Minibinder mutations against a Hydrogenophaga DUF306 protein

The target was a DUF306 domain-containing protein from Hydrogenophaga, with this sequence: MTRPLNLRRRHVLLALPLTAAGCAGLSAAPAPVLVGTEWRLESLGGKDLPASSQASLTFPESGRVAGNASCNRFFGTYTQTGQKLSFSQMGSTRMACIGPAAEQETRYLAALQKATGFEVDGGRLILRLSGQEPPLRFSRVR

The starting design was a three-helix minibinder of 68 residues: SKEEMKKLFDEFLDKAPEYQNATPEEFEKFVEEYEERFEEILEDPKDDFYWRFKYMAKEQLKRLKANQ

Predicted structure:
Amino acid sequence: MTRPLNLRRRHVLLALPLTAAGCAGLSAAPAPVLVGTEWRLESLGGKDLPASSQASLTFPESGRVAGNASCNRFFGTYTQTGQKLSFSQMGSTRMACIGPAAEQETRYLAALQKATGFEVDGGRLILRLSGQEPPLRFSRVR
Amino acid sequence: SKEEMKKLFDEFLDKAPEYQNATPEEFEKFVEEYEERFEEILEDPKDDFYWRFKYMAKEQLKRLKANQ
Repeated sequence: MTRPLNLRRRHVLLALPLTAAGCAGLSAAPAPVLVGTEWRLESLGGKDLPASSQASLTFPESGRVAGNASCNRFFGTYTQTGQKLSFSQMGSTRMACIGPAAEQETRYLAALQKATGFEVDGGRLILRLSGQEPPLRFSRVR
Repeated sequence: SKEEMKKLFDEFLDKAPEYQNATPEEFEKFVEEYEERFEEILEDPKDDFYWRFKYMAKEQLKRLKANQ
């Protein structure tokens, strides 16, 4: 005795719950959690940094940002609304710093001040910058 | 006041480079002096300069201990 219509009718009725789980509620991705994460800077001004670079970005507490700017550590606050992100003026330590590291530190901190939003994709963080500036790209540190 | 907290933090920052190669114990004593001074004038436990001081001190101490 074969009654295939029985299973087909159930599958059609189950398709109606699709509207309850519709993509409309998920069309805007949930904002990623930044608190507790630590990131190494991989790209600045559209150029890859050498593997020896120590520049970083970390989010030690809600609304707090810190990291290594190359020579000096920096610290500040951030605001986040969804994937929009902006940083306060950063303070930093005052170690003597010369040469390429000093130039990189200056450019990195200036770039952070232009941040407008971010994306997280597994082990990568991308900070979008204002204007036509290349984004900052980071990899996750464990 | 916030102005007093900022001035004290700036003083700490100006002196901190002298301790970049200190022993952990020497650095802890330096931090303890400033922590006492901060606490004497602290009005808001969430003060941004106090938080920066505590965070910086903690991270530098970790670095000095790792280099032993």

The target's site comprised strand residues Thr58, Arg64, Ala66, Gly67, Arg73, Phe75 and Thr77, and loop residues Pro60, Glu61 and Ser92 to Met95. All structures and binding effects were computed, not measured. Each candidate was made from, and compared with, the best design so far, called the parent sequence.

W51D, in helix 3, was predicted to bring a loss of binding. The binder's Trp51 had rested against target Pro60, Glu61 and Arg64 and hydrogen-bonded to Glu61, whereas the mutant could not be placed reliably. Aspartate probably gave up that broad surface while bringing a negative charge near Glu61.

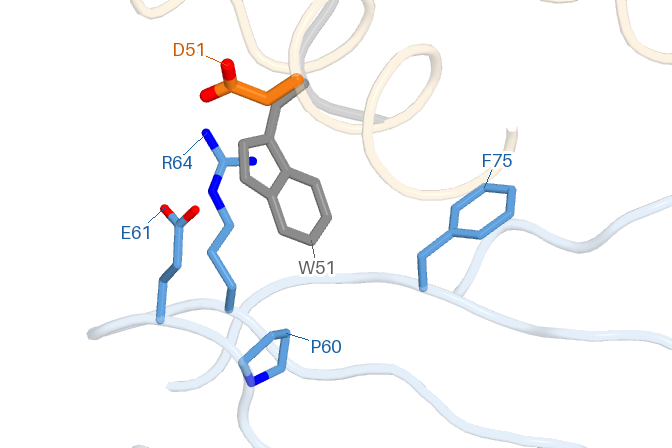
W51D laid onto the parent's pose, with the old side chain gray, the new one orange, and target Pro60, Glu61, Arg64 and Phe75 blue. These views use one predicted model apiece and draw its polar contacts as dashes; the text goes by what most predictions agree on, which may be fewer bonds.

For the candidate with M56I and Q60E, both in helix 3, predicted affinity rose. Met56 had packed against target Thr93, and the branched Ile56 reached Phe75 as well. Glu60 only grazed target Met95, where glutamine had made no lasting contact. Binder Tyr55 also gained a hydrogen bond to target Arg73, and binder Glu59 settled against that arginine. Better hydrophobic packing was a plausible cause, but neither mutation was tested alone. Both entered the parent sequence.

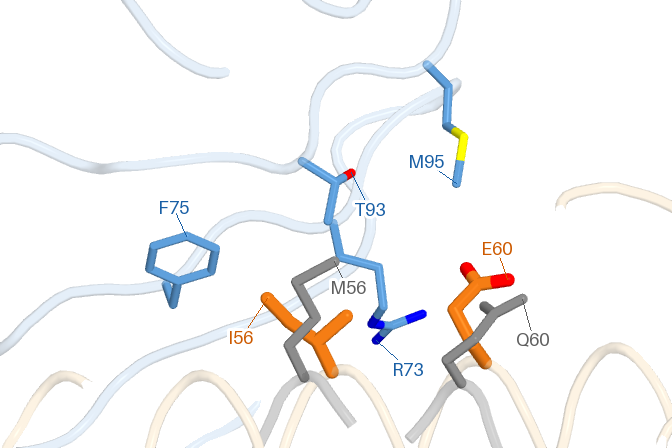
M56I and Q60E with target Arg73, Phe75, Thr93 and Met95.

The L13E candidate, modelled with the target, was a much weaker binder. Leu13 in helix 1 had lain against target Thr93 and Arg94. Glutamate kept only Thr93, and binder Tyr55 lost its bond to target Arg73. Despite the positive charge of Arg94, this position seemed to need nonpolar packing, perhaps because partly burying a carboxylate is costly.

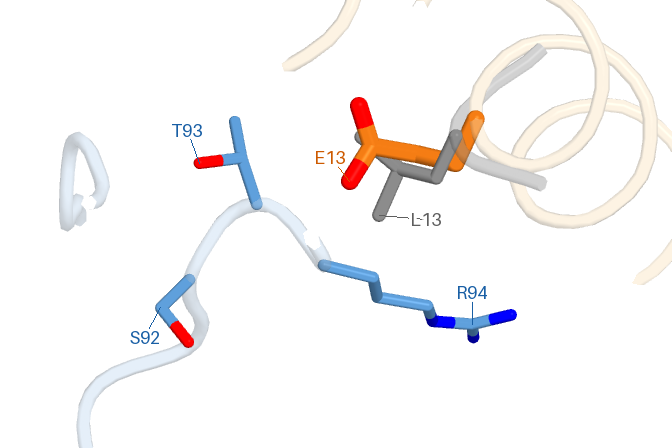
L13E with target Ser92, Thr93 and Arg94.

With F9G in helix 1, the binder was predicted to hold about as tightly, and the parent was kept. Glycine gave up the contact between Phe9 and target Phe75. Binder Pro17 gained packing with target Arg94, while binder Trp51 lost packing with target Glu61. The contact between the two aromatic rings appeared dispensable.

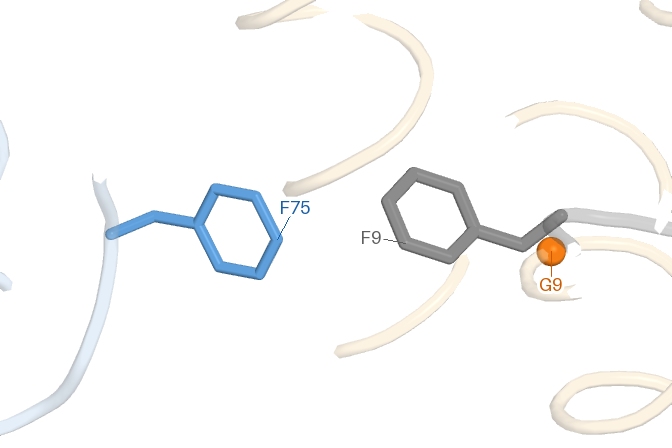
F9G with target Phe75.

After E36K and K46E, computed affinity was about the same, and neither was retained. Position 36 in helix 2 made no stable target contact with either charge. In a binder loop, Lys46 had brushed target Arg64. Glu46 formed a backbone hydrogen bond with it but sat near the like-charged target Glu61, so the effects may have cancelled.

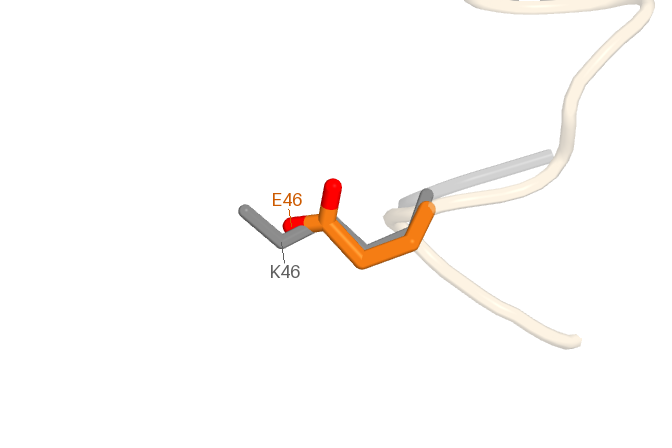
K46E, with no target residue close enough to draw.

Adding K29A made little difference to predicted binding, so the parent stood. Neither side chain engaged the target from this helix 2 position. Binder Tyr55 lost its hydrogen bond to target Arg73, suggesting that this bond was not essential.

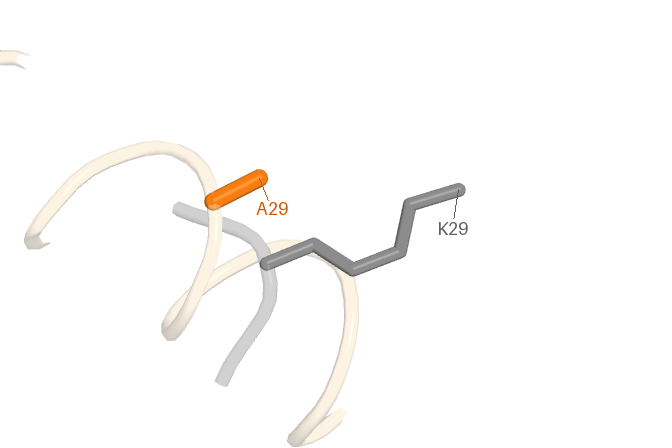
K29A, with no target residue near enough to show.

A16M, in helix 1, was predicted to bring a large improvement in binding. Alanine had made no lasting contact, but methionine reached target Thr93 and Met95. Its long, flexible, nonpolar side chain probably covered loop surface that a methyl group could not. The mutation joined the parent sequence.

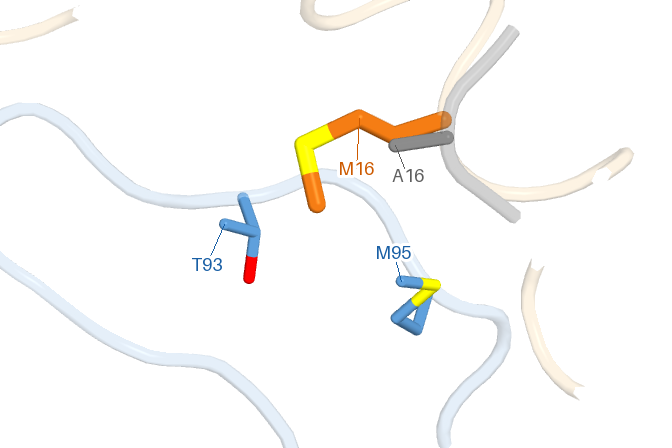
A16M with target Thr93 and Met95.

For the candidate with R52M and R63Y, both in helix 3, predicted affinity fell sharply. Met52 lay against target Phe75 as arginine had. Binder Arg63, near target Arg73 in the starting design, had no stable contact in this parent, and tyrosine only skimmed Arg73. That target arginine lost its bond to binder Tyr55 but gained a backbone hydrogen bond with Glu59 and a salt bridge with Glu60. These contacts did not explain so large a drop.

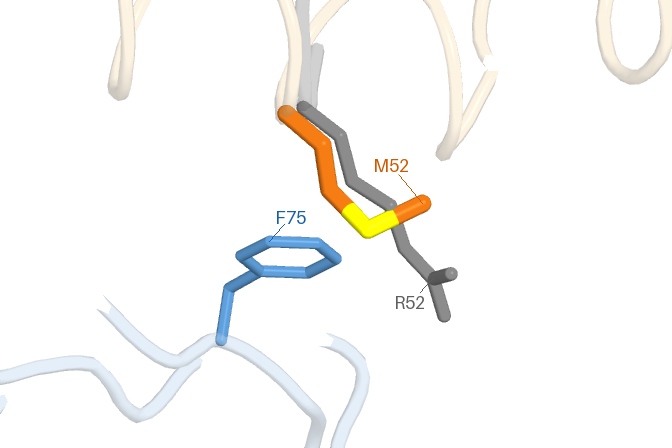
R52M with target Phe75.

The candidate combining K46E, R52M and R63Y was modelled as a much weaker binder. Glu46 made a backbone hydrogen bond with target Arg64, Met52 touched target Phe75 and Gly76, and Tyr63 grazed target Arg73. Binder Leu13 also reached Phe75. Arg73 traded its hydrogen bond with binder Tyr55 and salt bridge with Glu59 for a salt bridge with Glu60. The added contacts did not rescue the previous pair of mutations.

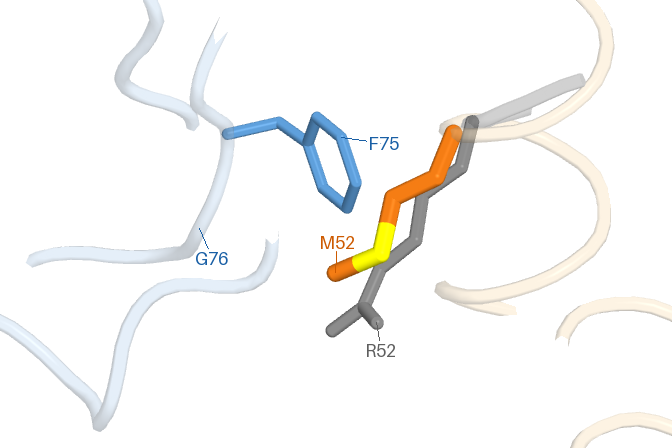
R52M with target Phe75 and Gly76.

With D10E and Y55R, the binder was predicted to hold far less tightly, and its position on the target became uncertain. Asp10 in helix 1 had formed a salt bridge with target Arg94. Tyr55 in helix 3 had covered target Pro60 and Ala66 and bonded to Arg73. Replacing that ring with a positive charge near target arginines was the more drastic change, though the two effects were not separated.

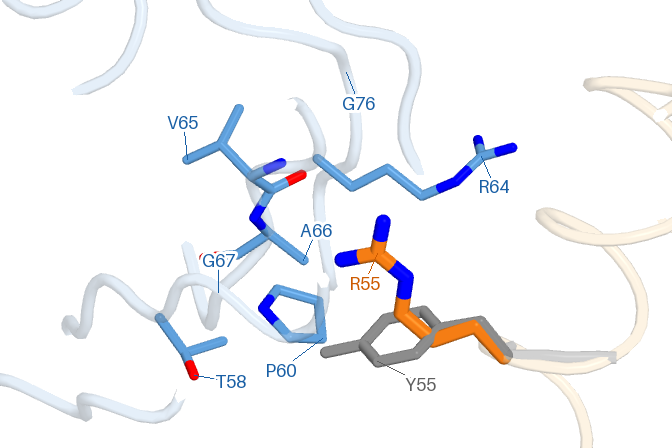
Y55R laid onto the parent's pose, with target Thr58, Pro60, Arg64, Val65, Ala66, Gly67 and Gly76.

After K46E and K65R, predicted affinity was essentially unchanged, and neither was adopted. Position 46 only brushed target Arg64 with either charge, and position 65 in helix 3 made no persistent contact before or after. Both side chains seemed peripheral.

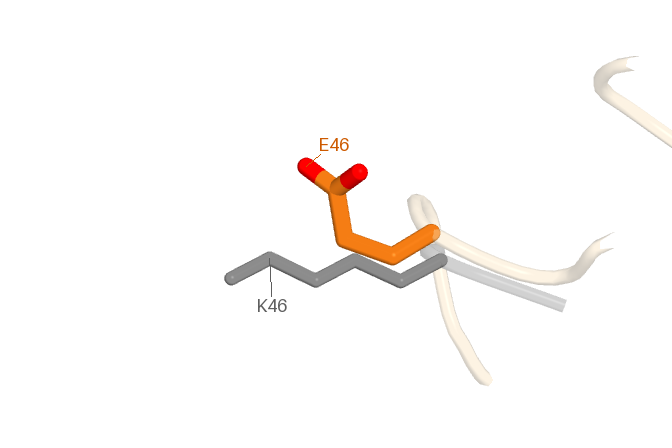
K46E, with no target residue within drawing distance.

Adding R63Y alone was expected to make binding weaker. Tyrosine made only a glancing contact with target Arg73, where arginine had no stable one. Arg73 again paired with binder Glu60 and lost its hydrogen bond to Tyr55 and salt bridge to Glu59. The cost may therefore have been indirect, through rearranged polar contacts.

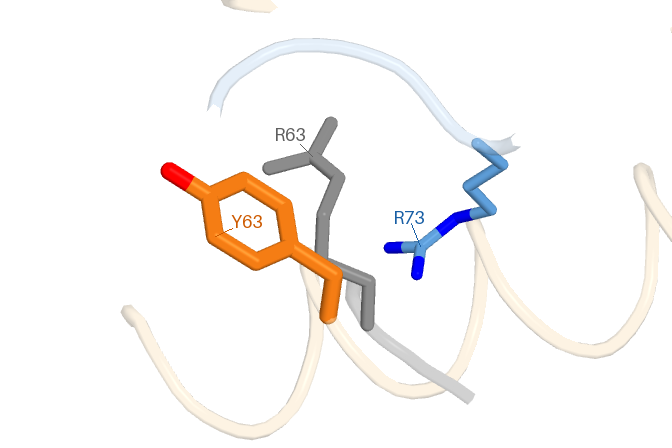
R63Y with target Arg73.

K46E together with R52M was predicted to bring a large loss of binding. Met52 kept the contact with target Phe75, binder Leu13 gained one, and Glu46 made a backbone hydrogen bond with target Arg64, none of which explained a loss. Since K46E had been tolerated in other pairs, R52M was the likelier cause in this background.

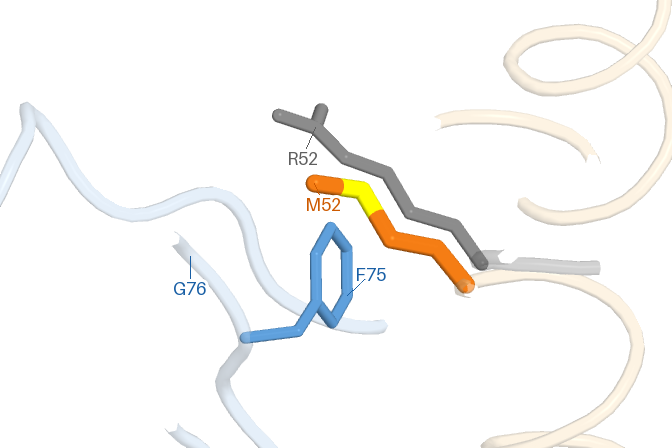
R52M with target Phe75 and Gly76.

For the candidate with F9G, E36K and R52M, predicted affinity rose, and all three entered the parent sequence. Position 9 lost its contact with target Phe75, while Met52 maintained one and binder Leu13 gained one. Lys36 did not engage the target, and binder Lys46 gained a backbone hydrogen bond with target Arg64. Every earlier Met52 candidate had kept Phe9 and fared badly, so removing that ring may have let methionine and leucine fit better around Phe75. A contribution from E36K could not be excluded.

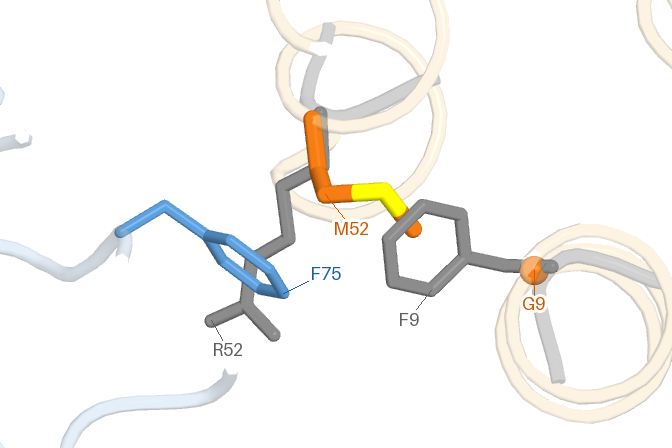
R52M and F9G with target Phe75.

The candidate with I56V and E59L, both in helix 3, was modelled as a weaker binder. The shorter Val56 kept target Phe75 but lost Thr93. Leu59 still lay against target Arg73 but could not form glutamate's salt bridge. Either loss could have been responsible.

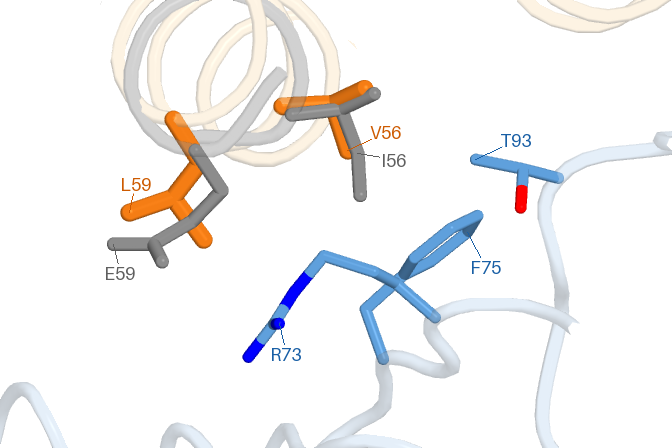
I56V and E59L with target Arg73, Phe75 and Thr93.

With P17G and I56F, the binder was predicted to hold much less tightly. Glycine lost proline's contact with target Met95 and may have loosened helix 1. Phe56 added target Arg73 and Phe74 to isoleucine's partners, and binder Asp10, Phe49 and Glu60 gained contacts with target Arg94, Phe75 and Arg73, respectively. However, binder Leu13 left Phe75, and Met16 left both Thr93 and Met95. The bulky ring may have displaced helix 1, although neither mutation was isolated.

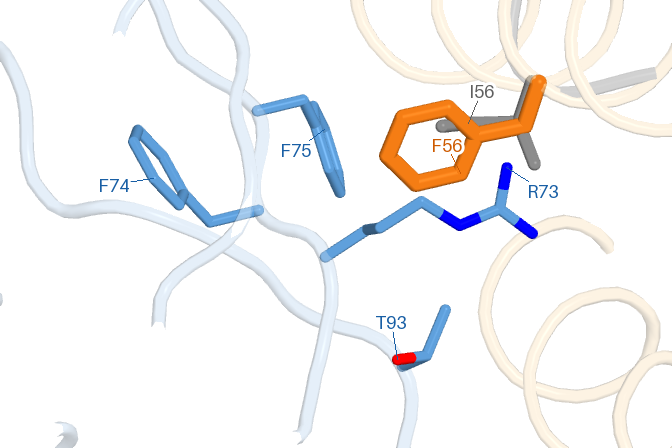
I56F with the old binder laid onto the new pose, beside target Arg73, Phe74, Phe75 and Thr93.

After the reversion M16A, computed affinity was lower, so methionine stayed. Alanine lost the packing against target Thr93 and Met95. New contacts from binder Pro17 to target Arg94 and from binder Glu60 to target Arg73 apparently did not compensate, supporting the value of a long side chain here.

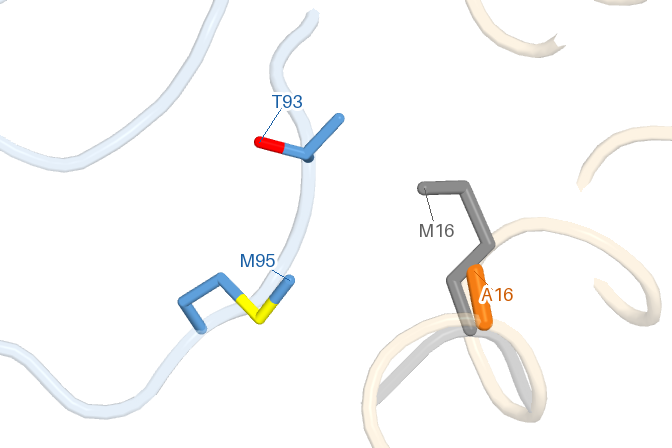
M16A with target Thr93 and Met95.

The best design carried F9G, A16M, E36K, R52M, M56I and Q60E. It had a confidently modelled interface and was predicted to bind far better than the start. Its sequence was: SKEEMKKLGDEFLDKMPEYQNATPEEFEKFVEEYEKRFEEILEDPKDDFYWMFKYIAKEELKRLKANQ

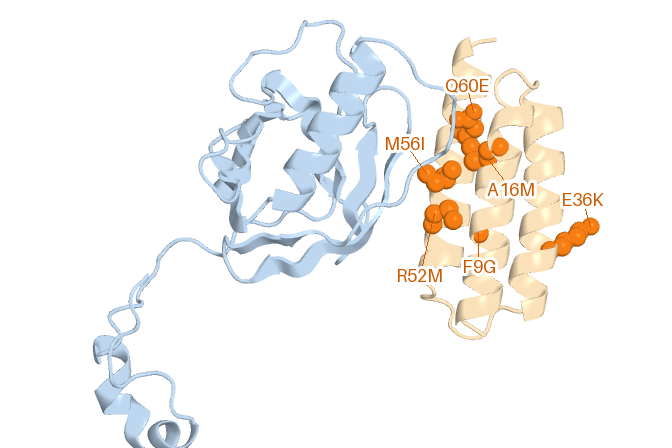
The final complex, with the target pale blue, the binder pale orange and the side chains that differ from the start as orange spheres.

Overall, the predictions favored nonpolar coverage of target Phe75 and the Thr93 to Met95 loop. On the binder, this meant leucine at 13, a long methionine at 16 beside Pro17, and a medium-sized isoleucine at 56 spanning Phe75 and Thr93. Methionine at 52 was favored only alongside Gly9 and Lys36. The binder's aromatic Trp51 and Tyr55 covered the patch around target Pro60. Its acidic residues met the target's arginines, with Asp10 and Asp14 at Arg94, Asp48 at Arg64 and Glu59 at Arg73, though none was mutated alone.

The predictions disfavored acidic side chains at binder positions 13 and 51, alanine at 16, tyrosine at 63, and Met52 with Phe9 still present. They also went against Arg55, and against valine or phenylalanine at 56, each seen only with a second mutation. Extra contacts alone were a poor guide to predicted affinity.